Interviewer: How does a binder grip a site where a few greasy side chains lie among charged ones? The target is a gamma-glutamylcyclotransferase AIG2-like domain-containing protein from Bdelloidea.

The target sequence is: MSSNIENSTDVQLLATYGTLRDDDNSGAPWTHNFIKDISGATSGTVAGYQLFDNASLNYPFAVFTGNPKDTIVVRLLSWQSKEEFQKKIHEGDILEGDEYERKVVDVLTENKTKLAYIYVSKSKSLDGDWKIIPSGDWLRRNPK

The starting design, an 88-residue minibinder, is: MTKYEKFEKYLEENGFYEALINLSDDKGYRLQIYILAEEYFEEFLDKGIKTEIEFLEGLLEKVKNSEENDEELEEAIKERLEELKAEQ

Predicted complex (target, then binder):
């Protein structure tokens, strides 16, 4: 069965790298409602992706590269129960729409790899004014 | 079945999950309307609302009658309804 099936009753974490991060600083109007009921958030990284920014949109895309040296910084969000998590994934699917796909990825944390859902670009390349965020970290998208 | 499980079933059986995804290009409006649909779906069930147009018209009425009257959200729903009616 090919990879388009991401059904996992064991996944209860969402890896966020942009405006859904609990520490997002962009002012996106949807973030507050999405994160208000999280039960925890921890830092991690996901390999094989580059992070891109487009100033016109003020939110990023994670694009798959397959290169293990390409990493992005994520916040792993958790909720109190499987039911709340499933509700948030449905909200996330609505919020992210058809531009993203939801995948299961390995997230490297301090000492452990954890499974999480992640919303990533459907396309391996982006048209227009997309610029790489070299750090892979949304919070460091504007180096000073 | 929990209330939330009934809501999920209602959306899935009627294609309303896709209706909400296709409502607007604005992430915020899509989330706002999803939250509103969860609030009112039992009323819509009781009325037998089963088509996308009926569903969005019901949500539009709730937005119009809200104390805050979100004009931008209202217009987004109206535009989507115009598209759907032109396709029918």
């Amino acid at each position: 069965m090919s990879s388009n099936i991401e059904n996992s009753t064991d996944v209860q974490l969402l890896a966020t790298y942009g405006t859904l991060r609990d520490d997002d600083n962009s002012g996106a109007p949807w973030t507050h409602n999405f994160i208000k009921d999280i039960s925890g958030a921890t830092s991690g990284t996901v390999a094989g992706y580059q992070l891109f920014d487009n100033a016109s949109l003020n939110y990023p895309f994670a694009v798959f590269t397959g290169n293990p040296k390409d990493t992005i910084v994520v916040r792993l969000l958790s909720w109190q129960s499987k039911e709340e998590f499933q509700k948030k994934i449905h909200e996330g699917d609505i919020l992210e729409g058809d531009e993203y796909e939801r995948k299961v990825v390995d997230v490297l944390t301090e000492n452990k790899t954890k499974l999480a859902y992640i919303y990533v670009s459907k396309s391996k390349s982006l048209d227009g004014d997309w610029k790489i965020i070299p750090s892979g970290d949304w919070l460091r998208r504007n180096p000073k | 079945m929990t209330k939330y499980e009934k809501f999920e079933k209602y959306l899935e059986e009627n294609g309303f999950y896709e209706a909400l995804i296709n409502l607007s290009d604005d992430k915020g409006y899509r989330l706002q309307i999803y939250i509103l649909a969860e609030e009112y779906f039992e009323e819509f069930l009781d009325k037998g609302i089963k088509t996308e147009i009926e569903f969005l018209e019901g949500l539009l009425e709730k937005v119009k009658n809200s104390e805050e009257n979100d004009e931008e959200l209202e217009e987004a729903i109206k535009e989507r309804l115009e598209e759907l009616k032109a396709e029918q």

Designer: It has to cover the hydrophobic surface while accommodating the polar groups around it. Here a target helix displays I94 and L95 alongside K87, H90, E91, D93 and E96. The binder meets it with Y4 and E8 from helix 1, Y17, L20 and I21 from helix 2, and K27, R30, L31, Y34 and E38 from helix 3. All the structures and outcomes we discuss are computed predictions, with no experiment behind them. Each mutant is compared with the template, meaning the best design so far.

Interviewer: What does L31P do in helix 3?

Designer: This mutant is expected to be a much weaker binder. L31 rests against the target's E91 and L95, and with proline no reliable complex emerges. Proline lacks the backbone hydrogen that a helix uses for bonding, so it probably distorts helix 3 as well as removing those contacts.

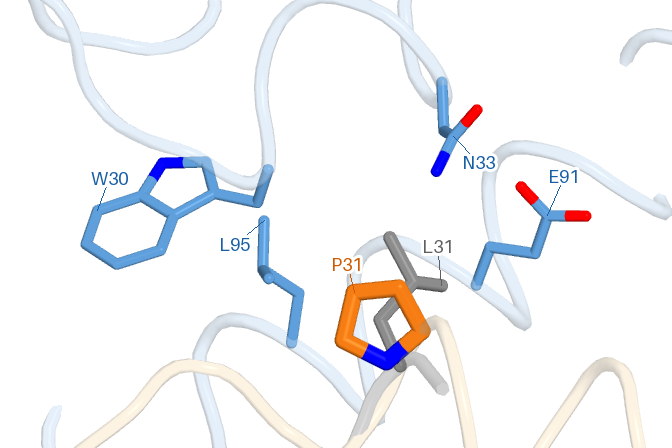
L31P, overlaid on the template's pose near target W30, N33, E91 and L95, with the old side chain gray, the new one orange and target residues blue. Throughout, dashed lines are the polar contacts of just the one model drawn; a bond that most other predictions lack is treated as absent in the text.

Interviewer: And G28K, in the same helix?

Designer: It is expected to be a weaker binder. G28 only grazes the target's W30, and the lysine mutant cannot be placed with confidence. A long, positive side chain may suit this spot poorly, though there are no contacts to confirm that.

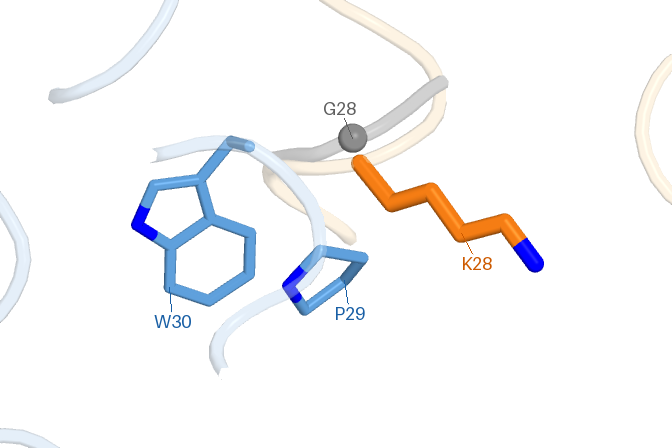
G28K beside target P29 and W30.

Interviewer: What about E8I, in helix 1?

Designer: That one is expected to be a stronger binder, and it becomes the template. E8 both lies against the target's H90 and hydrogen-bonds to it, while isoleucine keeps only the packing. I infer that covering the histidine ring with a nonpolar group is worth more than a hydrogen bond that requires a charge to shed water.

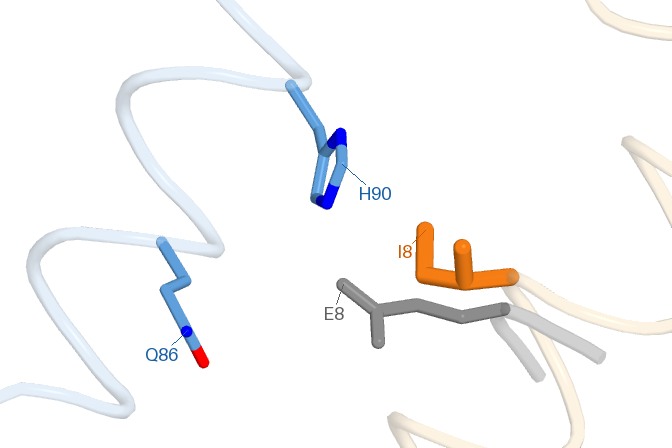
E8I with target Q86 and H90.

Interviewer: One turn earlier, how does Y4E fare?

Designer: The mutant is expected to be a weaker binder. Y4 leans on the target's K87, and glutamate keeps that contact and adds a salt bridge. The contacts alone don't explain the decline, although exposed salt bridges often contribute little because water competes for both partners.

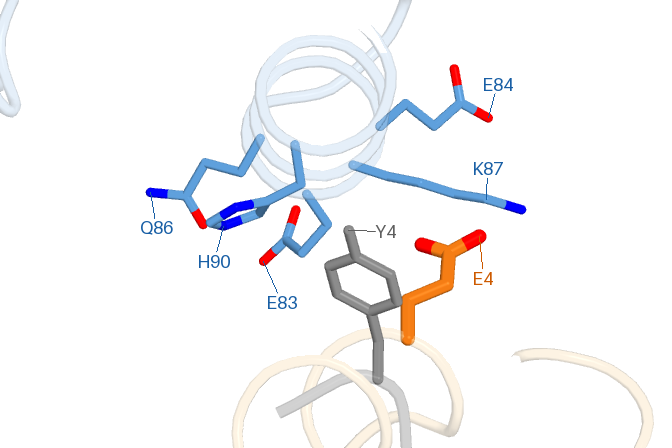
Y4E among target E83, E84, Q86, K87 and H90.

Interviewer: What happens with I8S+G28K+L31E?

Designer: This combination is expected to be a weaker binder. S8 trades packing on target H90 for a hydrogen bond, and K28 reaches target P29. E31 touches the target's W30 and E91 but gives up L95, and it puts a negative charge beside that of E91. Repulsion and lost hydrophobic contact plausibly outweigh some new packing elsewhere, but I can't assign the result to one substitution.

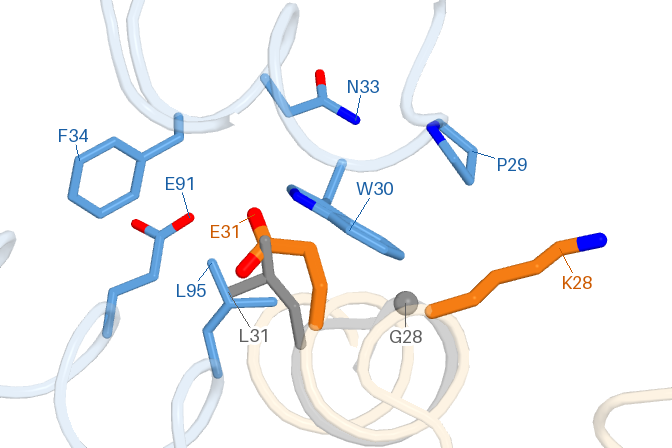
L31E and G28K near target P29, W30, E91 and L95.

Interviewer: How about Y4N?

Designer: It is expected to be about as strong a binder as the template, which keeps Y4. Asparagine sits against target K87 just as tyrosine does. The aromatic ring therefore seems dispensable, even though glutamate is a poorer replacement.

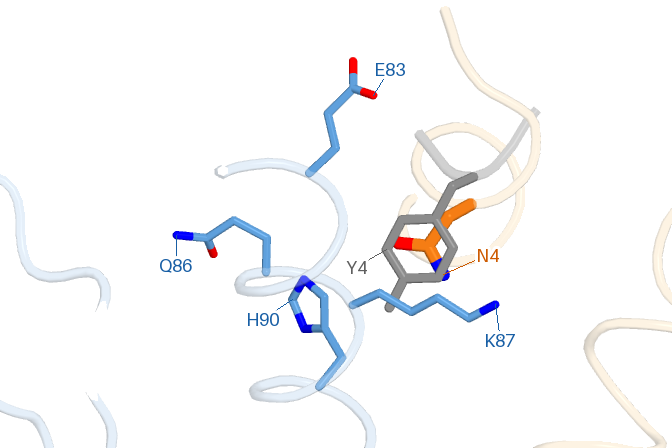
Y4N with target E83, Q86, K87 and H90.

Interviewer: Moving to helix 2, what does Y17K do?

Designer: The result is expected to be a stronger binder, so K17 joins I8 in the template. Y17 lies against the target's H90 and I94. Lysine lets go of H90, keeps I94 and forms a salt bridge with target D93. It probably fits because its hydrocarbon stem can cover the isoleucine while its tip reaches the acid. Elsewhere, binder R30 loses its hydrogen bond to the target's I94 backbone and settles against L95, while binder D25 comes near the like-charged target E99.

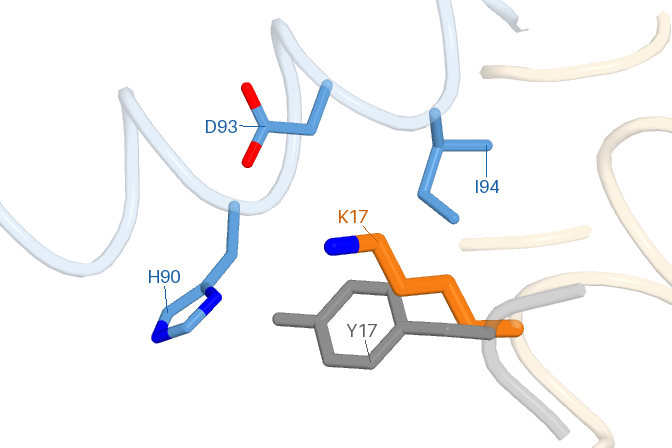
Y17K beside target H90, D93 and I94.

Interviewer: And I21L+G28D+L31I?

Designer: This mutant is expected to be a stronger binder, and all three substitutions carry forward. L21 keeps the contacts with target I94 and G97. D28 nestles against target P29 and W30, where glycine offers almost nothing, and I31 holds target E91 and L95 while releasing W30, which L31 touches in the outgoing template. Binder R30 gives up its packing but regains its hydrogen bond to the target's I94 backbone, and binder D25 no longer sits near target E99. The overall fit may be better, but no substitution can take the credit alone.

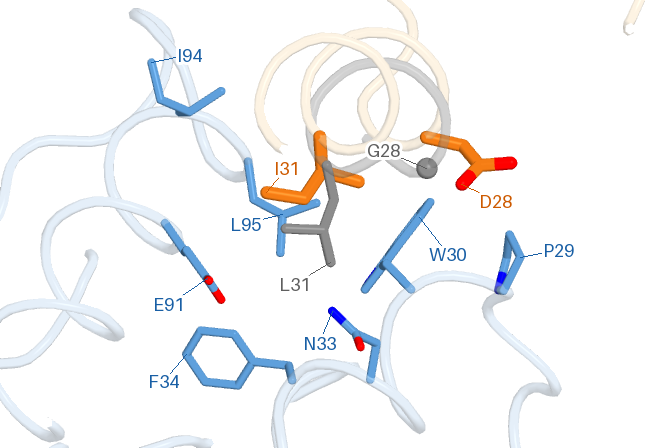
L31I and G28D with target P29, W30, E91, I94 and L95.

Interviewer: What does R30Y do in helix 3?

Designer: It is expected to be a far weaker binder. R30 donates hydrogen bonds to the backbone of target I94 and L95, whereas the tyrosine mutant has no dependable docking position. Arginine's branched, positive tip suits the carbonyl oxygens exposed near the end of a helix, and tyrosine probably cannot reproduce that arrangement.

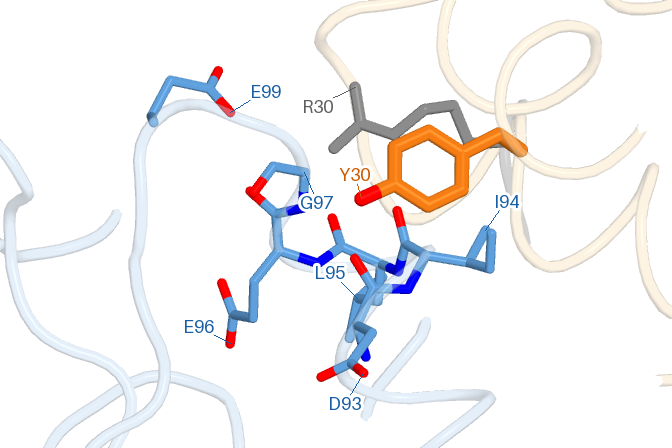
R30Y, overlaid on the template's pose near target I94, L95, E96 and G97.

Interviewer: Next door, what about I31M?

Designer: With methionine, the design is expected to be a weaker binder. Both side chains touch target E91 and L95, so the contacts don't account for the difference. Methionine is more flexible and may pay more to be held still.

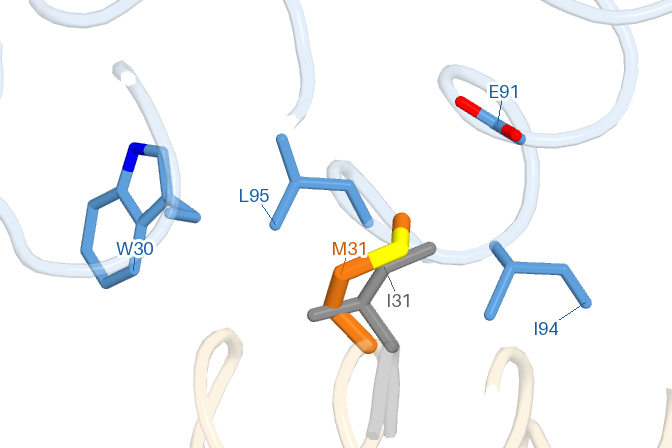
I31M among target W30, E91, I94 and L95.

Interviewer: Further along helix 3, how does E38D fare?

Designer: This mutant is expected to be a much weaker binder. Aspartate keeps the salt bridge to target K87 and avoids glutamate's closeness to target E91. Binder Y4 and Y34 even gain contacts with target Q86 and H90, respectively. None of that explains so large a drop, though the shorter side chain might need a less favorable alignment to reach the lysine.

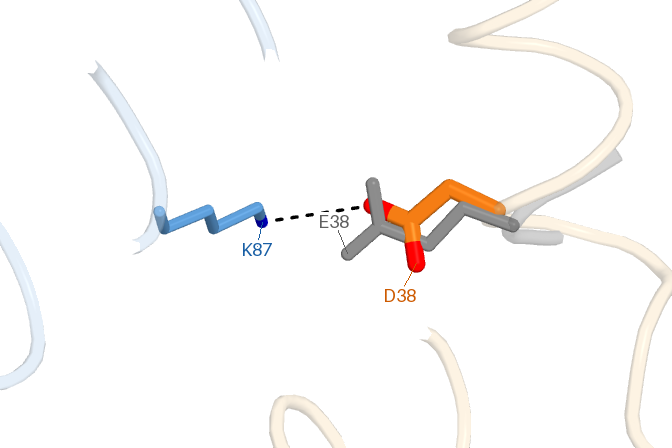
E38D beside target K87.

Interviewer: What comes of L21V+K27R+Y34I?

Designer: It is expected to be a far weaker binder, with no trustworthy bound structure. In the template, K27 lies against the target's W30, Y59 and L95, forms a salt bridge with E96 and hydrogen-bonds to Y100. Binder L21 covers target I94 and G97, and binder Y34 covers target E91 and I94. Arginine may be too broad for the lysine's niche, or the smaller residues may leave gaps, and this mutant can't separate those possibilities.

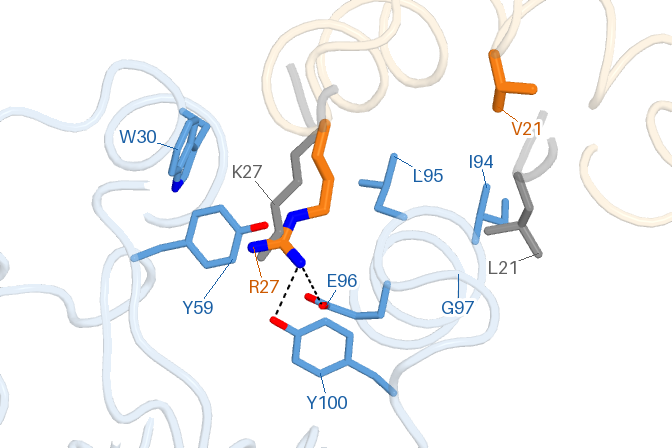
K27R and L21V with target W30, Y59, I94, L95, E96, G97 and Y100.

Interviewer: And L21Y on its own?

Designer: That is expected to be a much weaker binder. Leucine fits against target I94 and G97, but with tyrosine the binder's placement becomes uncertain. The ring is perhaps too bulky for a spot so near the target's backbone.

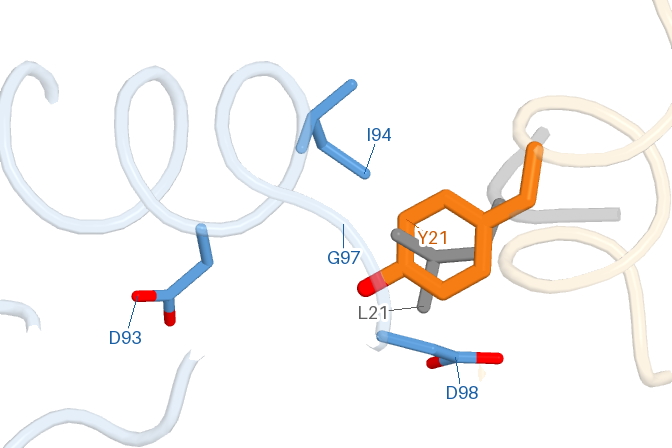
L21Y near target D93, I94, G97 and D98.

Interviewer: What about I8N+K27M+Y34W?

Designer: This combination is expected to be a far weaker binder, and it yields no convincing complex. Asparagine removes the nonpolar cover on target H90. Methionine cannot make lysine's salt bridge to target E96 or donate a hydrogen bond to target Y100, and tryptophan needs more room over target E91 and I94. Any of these could contribute.

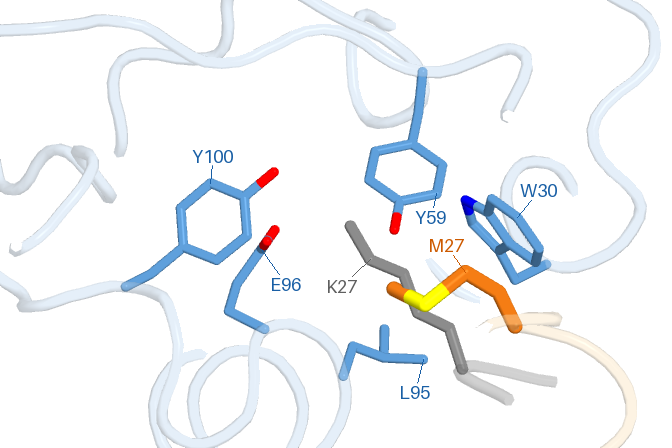
K27M among target W30, Y59, L95, E96 and Y100.

Interviewer: Back in helix 1, what does I8R do?

Designer: The arginine mutant is expected to be a much weaker binder. The template's contact between I8 and target H90 gives way to an uncertain arrangement. Since isoleucine also outperforms glutamate, this position appears to prefer a compact nonpolar group to a charge of either sign.

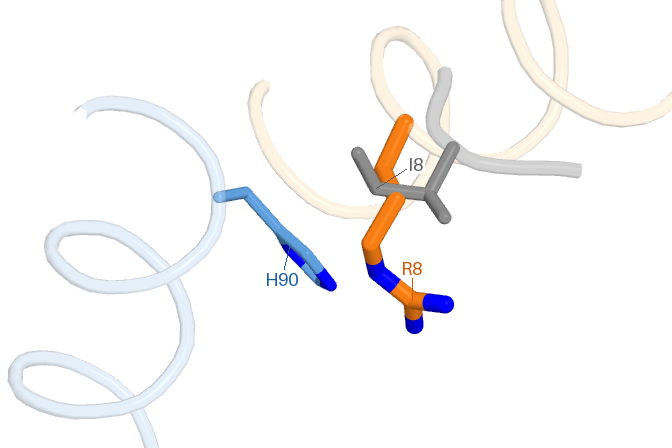
I8R beside target H90.

Interviewer: How does R30N fare?

Designer: It is expected to be a far weaker binder, and no clear binding mode emerges. Asparagine can donate hydrogen bonds, but it is neutral and probably too short to reach the backbone of target I94 and L95. Together with R30Y, this suggests that arginine's combination of reach, shape and charge matters.

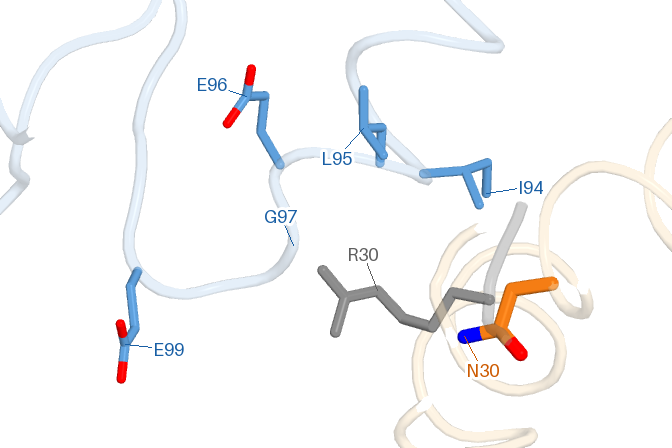
R30N with target I94, L95, E96, G97 and E99.

Interviewer: And L21S?

Designer: With serine, the design is expected to be a much weaker binder. It has no reliable placement, and so small and polar a residue is unlikely to cover target I94 and G97 as leucine does. Given the tyrosine result, binder position 21 seems to need a medium-sized aliphatic side chain.

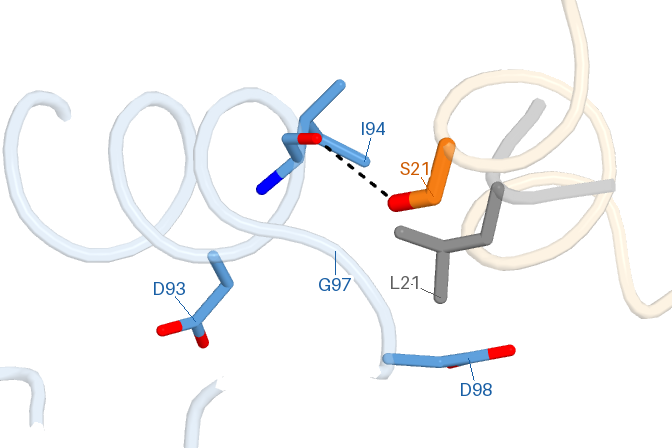
L21S near target D93, I94, G97 and D98.

Interviewer: What happens with L20I+Q32K+I77L?

Designer: This mutant is expected to be a stronger binder and becomes the template. In helix 2, L20 only brushes target I94, whereas I20 packs against it, although binder L21 loses touch with target G97. Binder positions 32, in helix 3, and 77, in helix 5, make no consistent contact with the target before or after. The new packing is a plausible cause, but those two could also act through the binder's own fold.

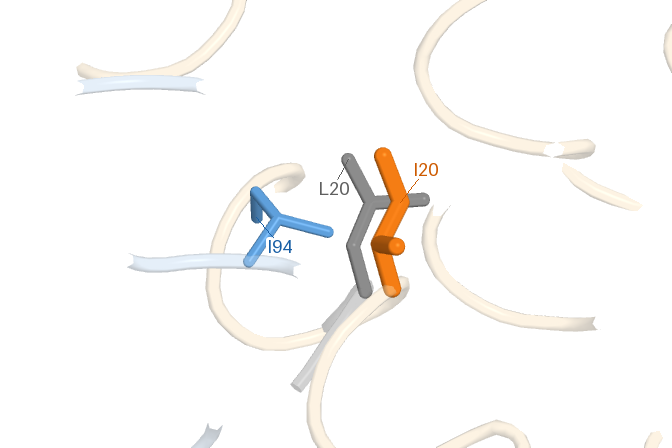
L20I beside target I94.

Interviewer: What about I8E+I20L+I31R?

Designer: It is expected to be a far weaker binder, so the template stands. The three isoleucines cover the target's H90, I94, and E91 with L95, respectively, and without them the complex cannot be modelled with confidence. I8E undoes a favorable substitution and I31R brings a charge toward hydrophobic surface, but each one's share is unknown.

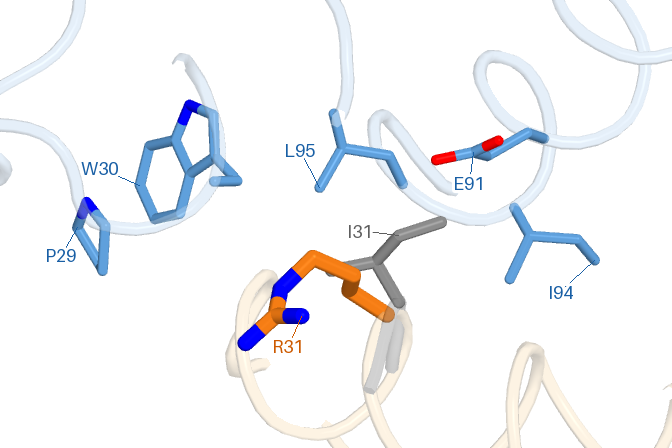
I31R among target P29, W30, E91, I94 and L95.

Interviewer: Which design comes out best overall?

Designer: The one carrying E8I+Y17K+L20I+I21L+G28D+L31I+Q32K+I77L. It is expected to be a much stronger binder than the starting design, and its interface is predicted with confidence.

Its sequence is: MTKYEKFIKYLEENGFKEAILNLSDDKDYRIKIYILAEEYFEEFLDKGIKTEIEFLEGLLEKVKNSEENDEELEEALKERLEELKAEQ

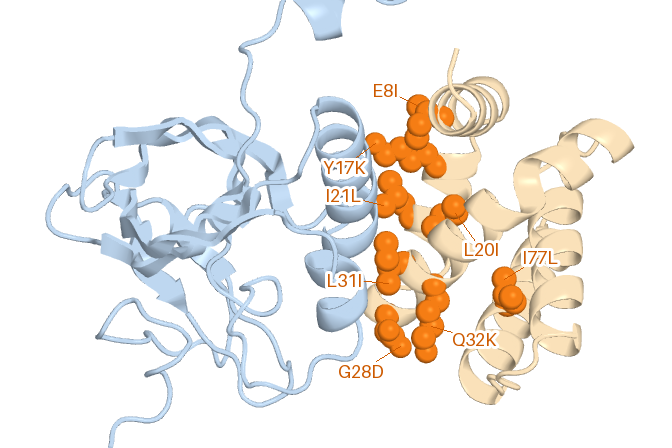
The whole final complex, with the target pale blue, the binder pale orange and side chains that differ from the start as orange spheres.

Interviewer: So what does this target want from a binder?

Designer: The predictions favor closely fitted nonpolar cover along the target helix. That means binder I8 on target H90, binder I20 and L21 on target I94, and binder I31 on target E91 and L95. Binder Y34 adds cover over target E91 and I94, and binder D28 meets target P29 and W30, though neither residue's contribution is isolated.

Around that center, they favor long charged side chains with specific partners. Binder K17 pairs with target D93, binder E38 with target K87, and binder R30 with the backbone of target I94 and L95. Binder K27 reaches target E96 and Y100 through an aromatic niche, although it is only ever replaced in combination. Binder position 4 is more forgiving, accepting tyrosine or asparagine, but it does less well with glutamate.

On the binder, the predictions disfavor proline or methionine at 31, a charge at 8, lysine at 28, a bulky or small polar residue at 21, tyrosine or asparagine at 30, and a shorter acid at 38. An extra hydrogen bond or salt bridge does not by itself improve predicted binding, and the side chain's length and shape appear to matter as much as its charge.